# Reading a minibinder interface on a Burkholderia phage protein

The target is an exported phage protein from Burkholderia, or possibly one domain of it. Its binding site combines strands, loops and a short helical stretch, mixing nonpolar side chains with charged ones.

Target sequence: MKKLVLLAMLVSGAASAQDAYVMFKGSPTTESVSADRYIYVLFKNKPCKLPIADAPYMHKAAIFNTANPDIGCWGKTLDASNAEVLIIGPYGHKSTAALTEFYSATLDKDGTGHITGRAMSFDEYLSNIKKSQHRSD

The starting minibinder, 73 residues long: SAEELLAMLDDDSDDDDYLFVKMIARQLYARYEETGDREALETLRYLVENAQEFKGNRGKLAEVRRRFPRRGQ

The predicted pose of the binder on its target:
């Protein structure tokens, strides 16, 4: 039985409750993103409040790519890339996404995301895959 | 106007539920501006009229979900 492995974010600097991974529509940017563009907001430091067994290993997510915006939860899967996330809504919706499609951001009080970098670089993704392959040796 | 409704949500609160309301409001505004969806405008008005009730109240947020336009009408 595979367990969903959820990492509590160990941040080497000060962490903010508004730190998140964001996926957004339209052209990529390295500065800021208006909240009208969000597809997903995966909060790094806010707890999952859904009544589900894996909640202690998950964090809060805002979900905008459904017919109705919802607050749900997210967590990393056991995928070898360490990039796959599971996103669960409060009414049974489930989806997966890749952190390579996300940016790290700090949200201000207006919901605008100030981009601080990519959630996972392509080099990090490849490194994770290589580690997975070499461990079998 | 839709712009005036958005301006009425301009609050310095860092409340978690209020932040989500602001993000929804931006999404509704964009939908109305792009497609003329009157239900999106009506839902935005509802959010503004009830804005203070969303702070610390997860049950109130569920009401927003029920009112969100489902078919783009």
């Amino acid at each position: 039985m595979k367990k969903l492995v959820l990492l509590a974010m160990l941040v080497s600097g000060a962490a903010s409750a508004q730190d998140a991974y964001v996926m957004f529509k339209g052209s990529p940017t390295t500065e800021s993103v208006s909240a009208d563009r969000y597809i997903y907001v995966l909060f790094k430091n806010k707890p999952c409040k859904l009544p589900i067994a894996d909640a202690p290993y998950m964090h809060k997510a805002a979900i905008f790519n459904t017919a109705n915006p919802d607050i749900g939860c997210w967590g990393k899967t056991l995928d070898a890339s360490n990039a796959e996330v599971l996103i669960i809504g409060p009414y049974g919706h489930k989806s997966t996404a890749a952190l390579t499609e996300f940016y790290s951001a700090t949200l201000d009080k207006d919901g605008t995301g100030h981009i601080t970098g990519r959630a996972m670089s392509f080099d990090e993704y490849l490194s994770n895959i290589k580690k997975s392959q070499h461990r079998s040796d | 106007s839709a712009e005036e409704l958005l301006a009425m949500l301009d609050d310095d609160s860092d409340d978690d539920d209020y932040l989500f309301v602001k993000m929804i409001a931006r999404q509704l505004y964009a939908r109305y501006e792009e497609t003329g969806d009157r239900e999106a405008l009506e839902t935005l008005r509802y959010l503004v009229e009830n804005a203070q009730e969303f702070k610390g109240n997860r049950g109130k947020l569920a009401e927003v979900r029920r009112r969100f336009p489902r078919r783009g009408q």

The binder's second helix supplies most of the starting interface, with Phe20 lying against the target's Ala62, Phe64, Pro69, Asp70 and Ile71. Each round makes one substitution in the current lead, the best design so far. Every structure and outcome here comes from computation, and none is measured in an assay.

## Round 1: R70Y

Arg70, in the binder's tail, has no lasting contact with the target. The R70Y variant is predicted to bind about equally well. The tyrosine rests against the target's Ala67 and Asn68, but this loop contact seems to add little, and the lead keeps arginine.

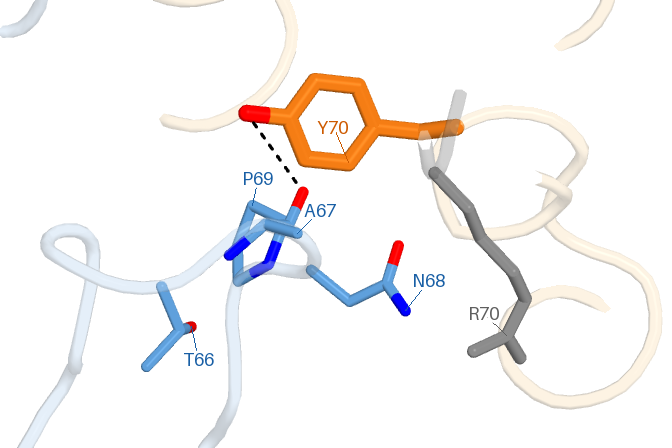
R70Y near target residues Ala67 and Asn68, with the old binder laid onto the new pose, the old side chain in gray, the new one in orange and the target in blue. The close-ups each come from a single predicted structure, whose polar contacts are dashed; a bond that most other predictions lack is treated as absent in the text.

## Round 2: Q27R

Gln27, on the binder's second helix, hydrogen-bonds to the target backbone at Ala35, Asp36 and Tyr38, and touches Asp36 and Phe64. The Q27R form is expected to grip the target less tightly.

Arginine keeps most of these contacts but loses the bond to Ala35, while the binder's Arg26 slips off Asp36. The longer side chain probably fits this stretch of backbone less neatly, and glutamine stays.

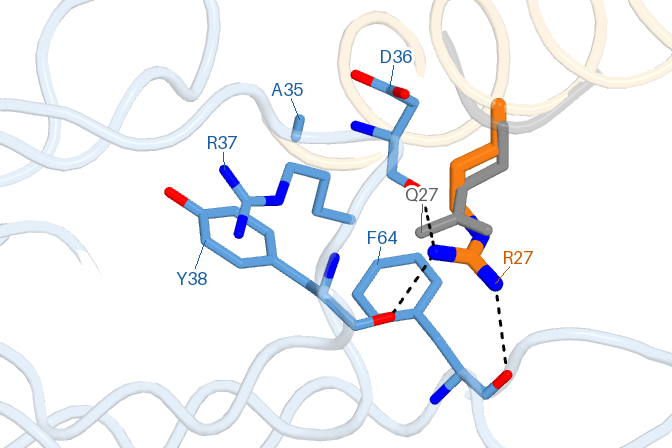
Q27R with target residues Ala35, Asp36, Tyr38 and Phe64.

## Round 3: L19H

Earlier in the same helix, the binder's Leu19 leans on the target's Lys109. With L19H, predicted binding falls far below that of the current lead. The variant cannot be placed reliably on the target, so there are no new contacts to read. A polar ring may be a poor replacement for leucine's nonpolar branch, and the substitution is dropped.

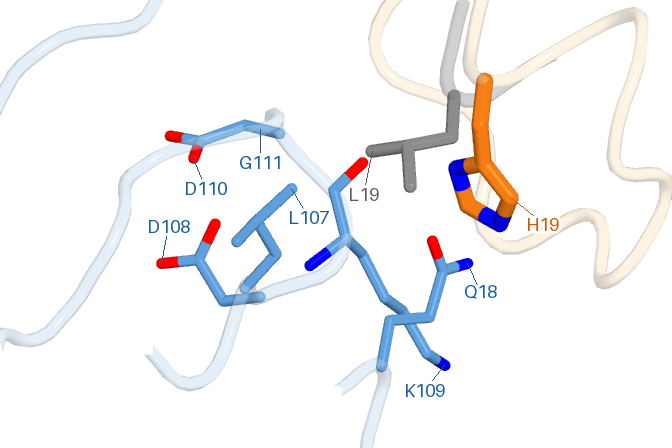
L19H with target residues Gln18 and Leu107 through Gly111.

## Round 4: L19Y

The same leucine, beside the target's Lys109, now becomes tyrosine. The sequence containing L19Y is predicted to bind far more loosely, and its position on the target is again uncertain. Histidine and tyrosine both bring flat rings with polar groups, which suggests that this spot prefers an aliphatic side chain. Leu19 remains.

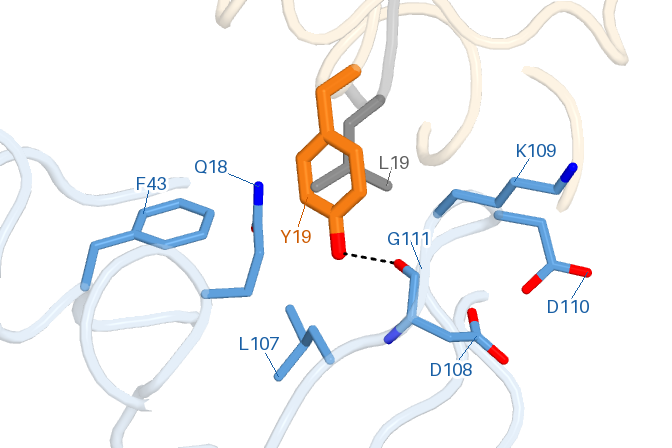
L19Y with target residues including Phe43, Leu107 and Lys109.

## Round 5: I24Y

Ile24, on the binder's second helix, touches Pro69 in a target loop. The model says I24Y greatly strengthens the interface, and this variant becomes the current lead.

Tyrosine also sits against Pro69, and aromatic faces often pair well with proline rings, a plausible source of the gain. Other contacts shift too: the binder's Met23 reaches the target's Gly111 and its Leu61 meets the target's Ile71, while its Phe68 leaves Pro69.

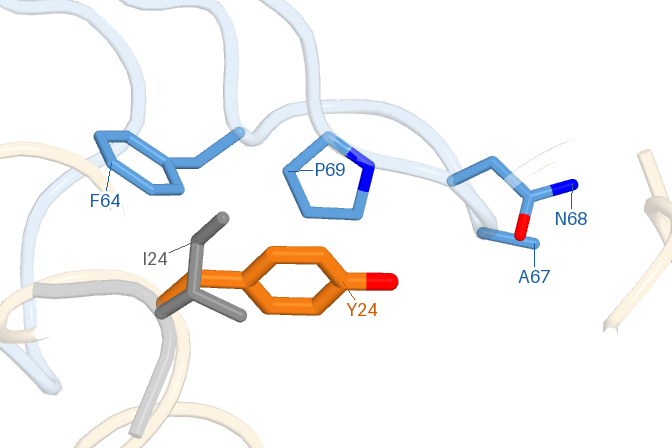
I24Y with target residues Phe64, Ala67, Asn68 and Pro69.

## Round 6: Q27Y

In the new lead, the binder's Gln27 hydrogen-bonds to the target backbone at Ala35 and Tyr38 and still touches Asp36 and Phe64. In the Q27Y variant, the modelled interaction is weakened.

Tyrosine lies against the target's Phe64 and Pro69 but makes no backbone hydrogen bonds. Both replacements at this position lose the bond to Ala35, so the reach and geometry of glutamine's amide probably matter. Gln27 is kept.

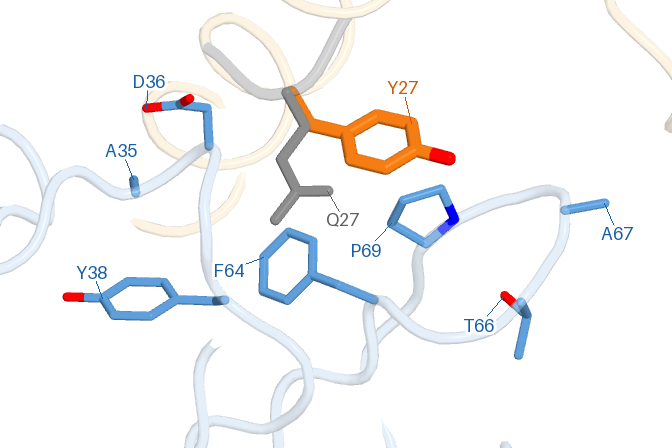
Q27Y with target residues including Ala35, Tyr38, Phe64 and Pro69.

## Round 7: R58P

Arg58, in the binder's fourth helix, only grazes the target's Lys49. The R58P variant is predicted to bind better and takes over as the lead.

Proline makes no persistent contact itself, though the binder's Asp12 gains a backbone hydrogen bond to the target's Lys109. Removing a positive charge near Lys49 may help, as may a stiffer backbone, but the contacts do not settle the cause.

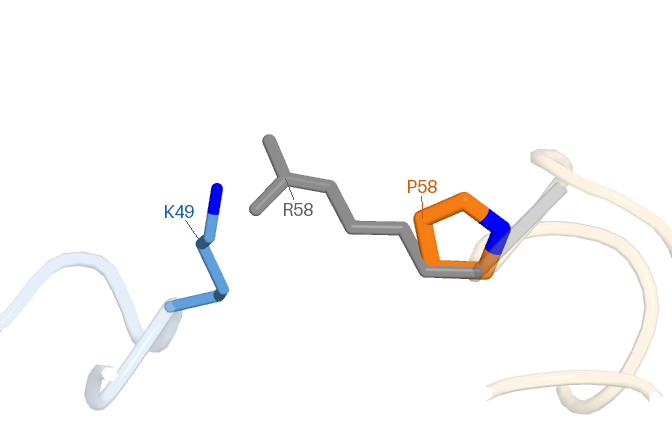
R58P with the target's Lys49.

## Round 8: D17I

Asp17, on the binder's second helix, sits at the edge of contact with the target's Lys60 and Ile71. The D17I form is computed to grip the target more tightly, so it is carried forward.

Isoleucine merely brushes Ile71, which explains little alone. One possibility is that a nonpolar side chain is easier to shield from water beside Ile71 than a carboxylate is. Aspartate is also a fairly poor helix former.

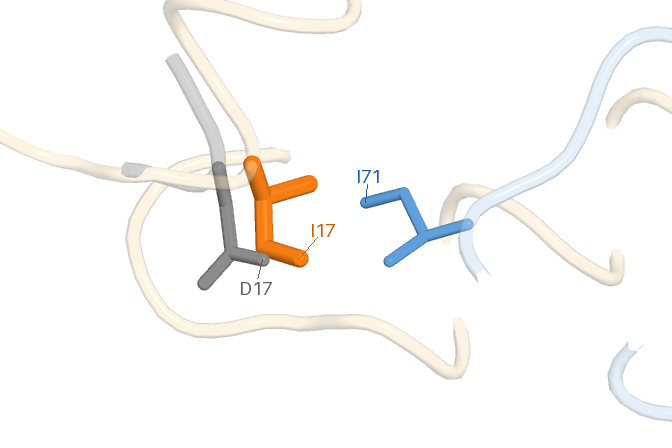
D17I with the target's Ile71.

## Round 9: Q73S

Gln73, the binder's C-terminal residue, makes glancing contact with the target's Ala67. Q73S leaves predicted binding level with the current lead. Serine finds no stable partner, as might be expected of a mobile chain end, and the lead is unchanged.

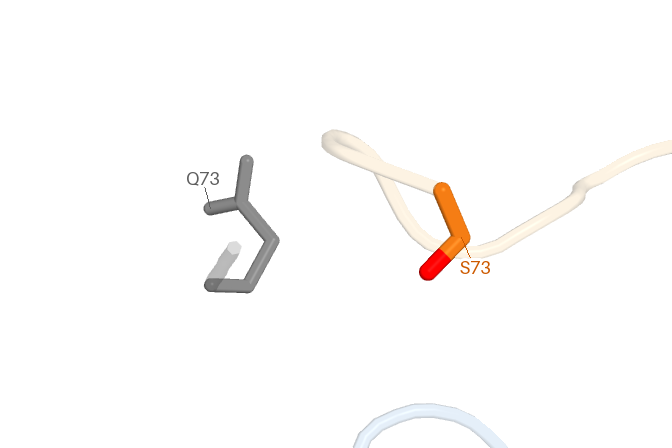
Q73S with the old binder laid onto the new pose and no target residue near enough to draw.

## Round 10: D12W

Asp12, in the loop before the binder's second helix, now rests against the target's Lys109 and forms a salt bridge with it. The sequence containing D12W is expected to bind much more loosely.

Tryptophan holds no steady contact, and although the binder's Asp14 moves against Lys109, that does not appear to compensate. A bulky, neutral ring probably suits this lysine less well than a small acidic group does. Asp12 stays.

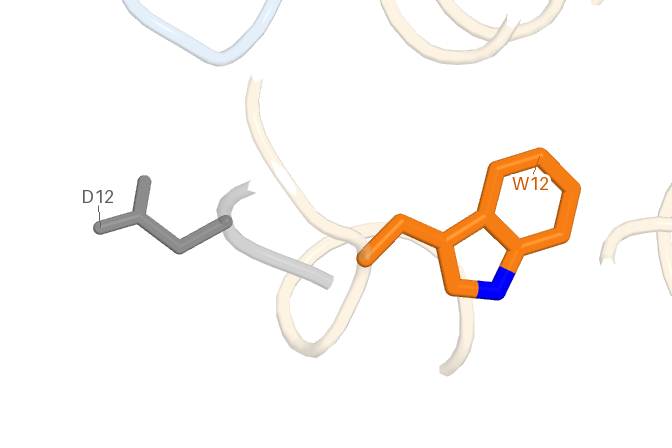
D12W with the old binder overlaid on the new pose and no target residue within drawing range.

## Round 11: L61Q

Leu61, on the binder's fourth helix, nestles against Ile71 on a target strand. The model says L61Q greatly weakens the interface.

Glutamine fails to keep that contact, and the binder's Arg65 and Arg70 lose their packing against the target's Asn68 and Ala67, respectively. The nonpolar pairing seems to help hold this end of the binder in place, and leucine is retained.

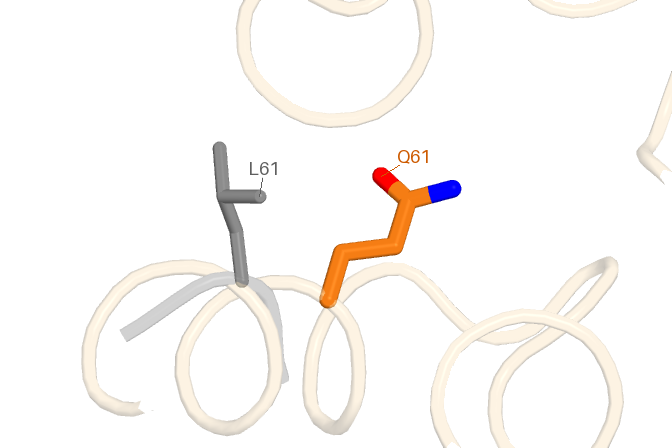
L61Q with the old binder laid onto the new pose and no target residue close enough to show.

## Round 12: Y24K

The binder's Tyr24, lying against the target's Pro69, is changed to lysine. In the Y24K variant, the predicted interaction is weakened by a wide margin.

Lysine hydrogen-bonds to the target's Asn68 and the backbone of Pro69, but the packing on the proline is gone. Of isoleucine, tyrosine and lysine, the aromatic ring fares best, suggesting that a broad surface is worth more here than added polar bonds. The lead keeps Tyr24.

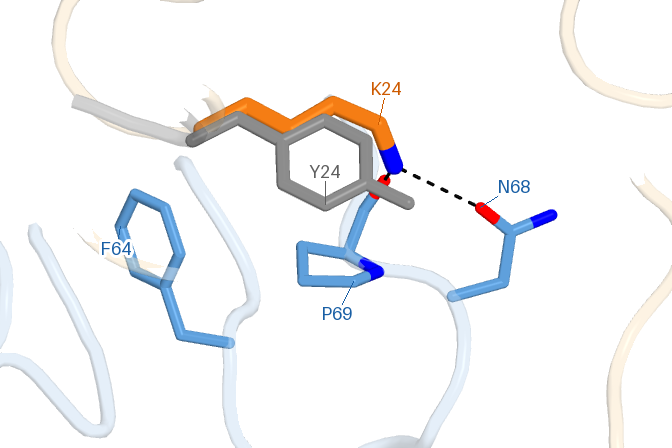
Y24K with target residues Phe64, Asn68 and Pro69.

## Round 13: R26K

Arg26, on the binder's second helix, lies along the target's Ala35 and Asp36 and forms a salt bridge with Asp110. The R26K variant is predicted to bind about as well as the lead.

Lysine keeps the packing and trades the salt bridge for a hydrogen bond to the Asp110 backbone. Either long, positive side chain seems adequate, and arginine stays.

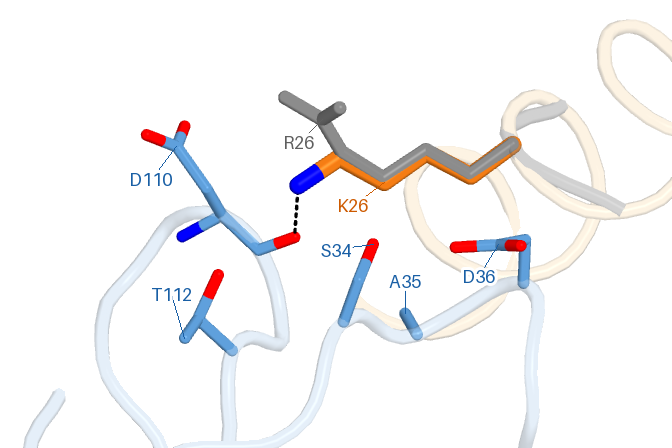
R26K with target residues including Ala35, Asp36 and Asp110.

## Round 14: A30K

One turn further along, the binder's Ala30 touches the target's Asp36. The A30K form is modelled to grip about as tightly as before. Lysine touches Asp36 too but forms no salt bridge, perhaps because its charged tip stays in water. The substitution is not adopted.

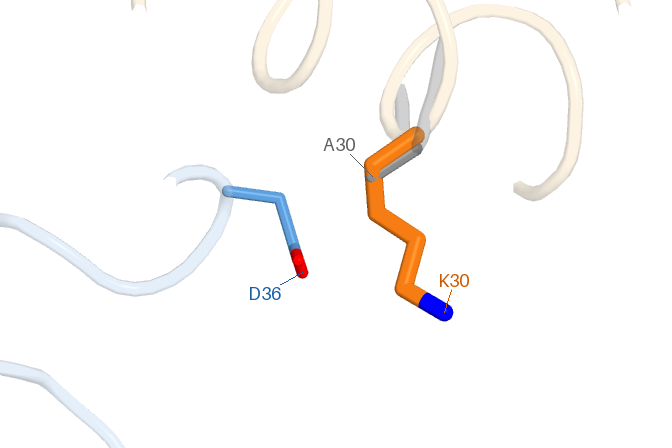
A30K with the target's Asp36.

## Round 15: D12E

The binder's Asp12, which touches and salt-bridges the target's Lys109, is lengthened to glutamate. With D12E, predicted binding is essentially flat against the current lead.

Glutamate stays against Lys109 without the salt bridge, and the bridge from the binder's Arg65 to the target's Asp70 also disappears. Set beside the tryptophan result, this suggests that an acidic residue touching Lys109 is enough, even without exact pairing. Aspartate remains.

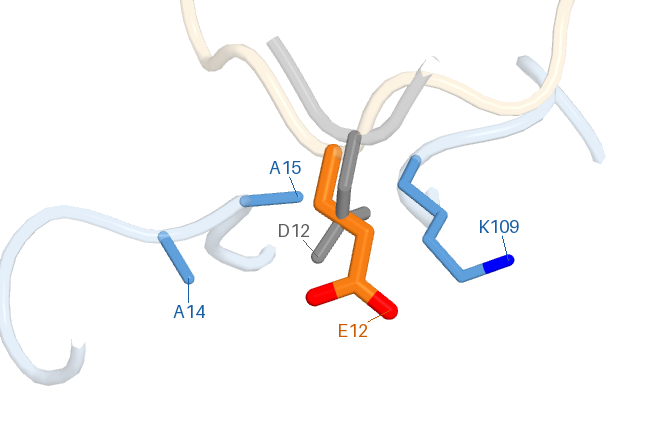
D12E with target residues Ala14, Ala15 and Lys109.

## Round 16: S13Y

Ser13, in the same binder loop, only skims the target's Lys109. The sequence containing S13Y is predicted to bind more loosely and is set aside.

Tyrosine gains no lasting hold on the target, while the binder's Leu19 picks up contact with Lys109. These changes do not explain the decline, though a large ring might disturb the loop's shape.

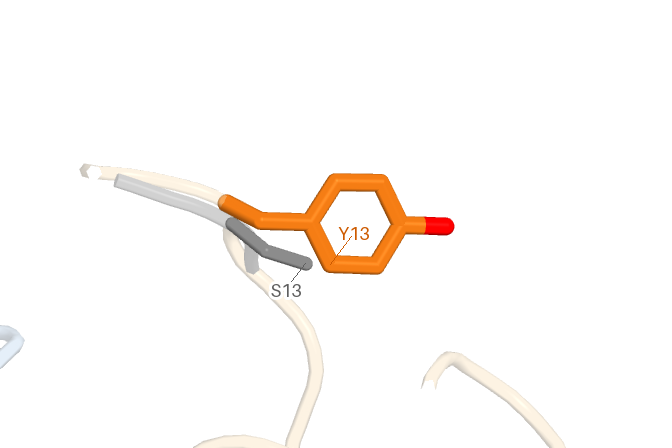
S13Y, with no target residue near enough to draw.

## Round 17: M23Y

Met23, midway along the binder's second helix, fits among the target's Ala35, Tyr38, Phe64 and Gly111. The model says M23Y weakens the interface severely.

Tyrosine keeps most of those neighbours but exchanges Tyr38 for the target's Leu107, and the binder's Leu19 again meets the target's Lys109. A rigid ring with a polar tip probably cannot follow this pocket as flexible methionine does. Met23 stays.

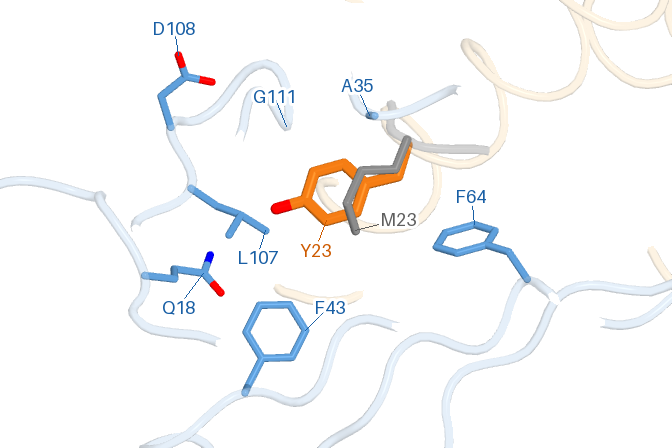
M23Y with target residues including Ala35, Phe64, Leu107 and Gly111.

## The resulting design

The best design in the series carries I24Y, R58P and D17I. It is predicted to bind far better than the start, and its interface is modelled with confidence.

Final sequence: SAEELLAMLDDDSDDDIYLFVKMYARQLYARYEETGDREALETLRYLVENAQEFKGNPGKLAEVRRRFPRRGQ

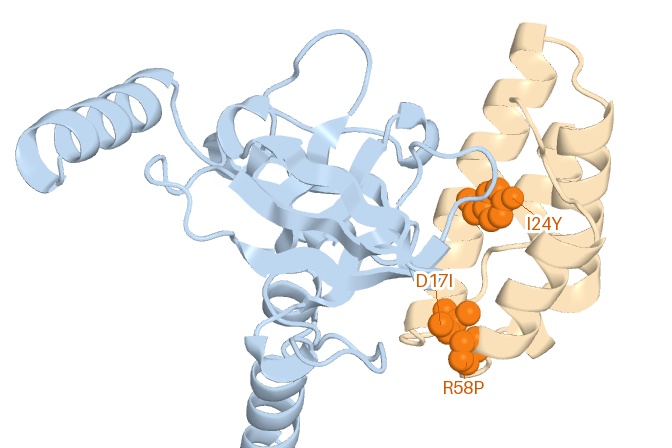
The whole final complex, with the target in pale blue, the binder in pale orange and the side chains that differ from the start as orange spheres.

## What this target wants from a binder

The predictions favor a largely nonpolar face on the binder's second helix. Aliphatic Leu19 lies against the target's Phe43 in the final design, flexible Met23 sits by the target's Tyr38 and Phe64, and aromatic Tyr24 covers its Pro69. Near the target's Ile71, nonpolar side chains are preferred at binder positions 17 and 61. The binder's Phe20 is central to this face, although no round tests it.

Around that core, the predictions favor glutamine at binder position 27 to bond with the target backbone, an acidic residue at 12 beside the target's Lys109, and proline over arginine at 58. Arginine and lysine both serve at 26. The binder's Asp16 and Arg65 form salt bridges but are never substituted, while positions 30, 70 and 73 tolerate the changes tried.

The choices to avoid, by these predictions, are polar rings at binder positions 19 and 23, bulky aromatics at 12 and 13, arginine or tyrosine at 27, and polar side chains that give up the packing at 24 and 61.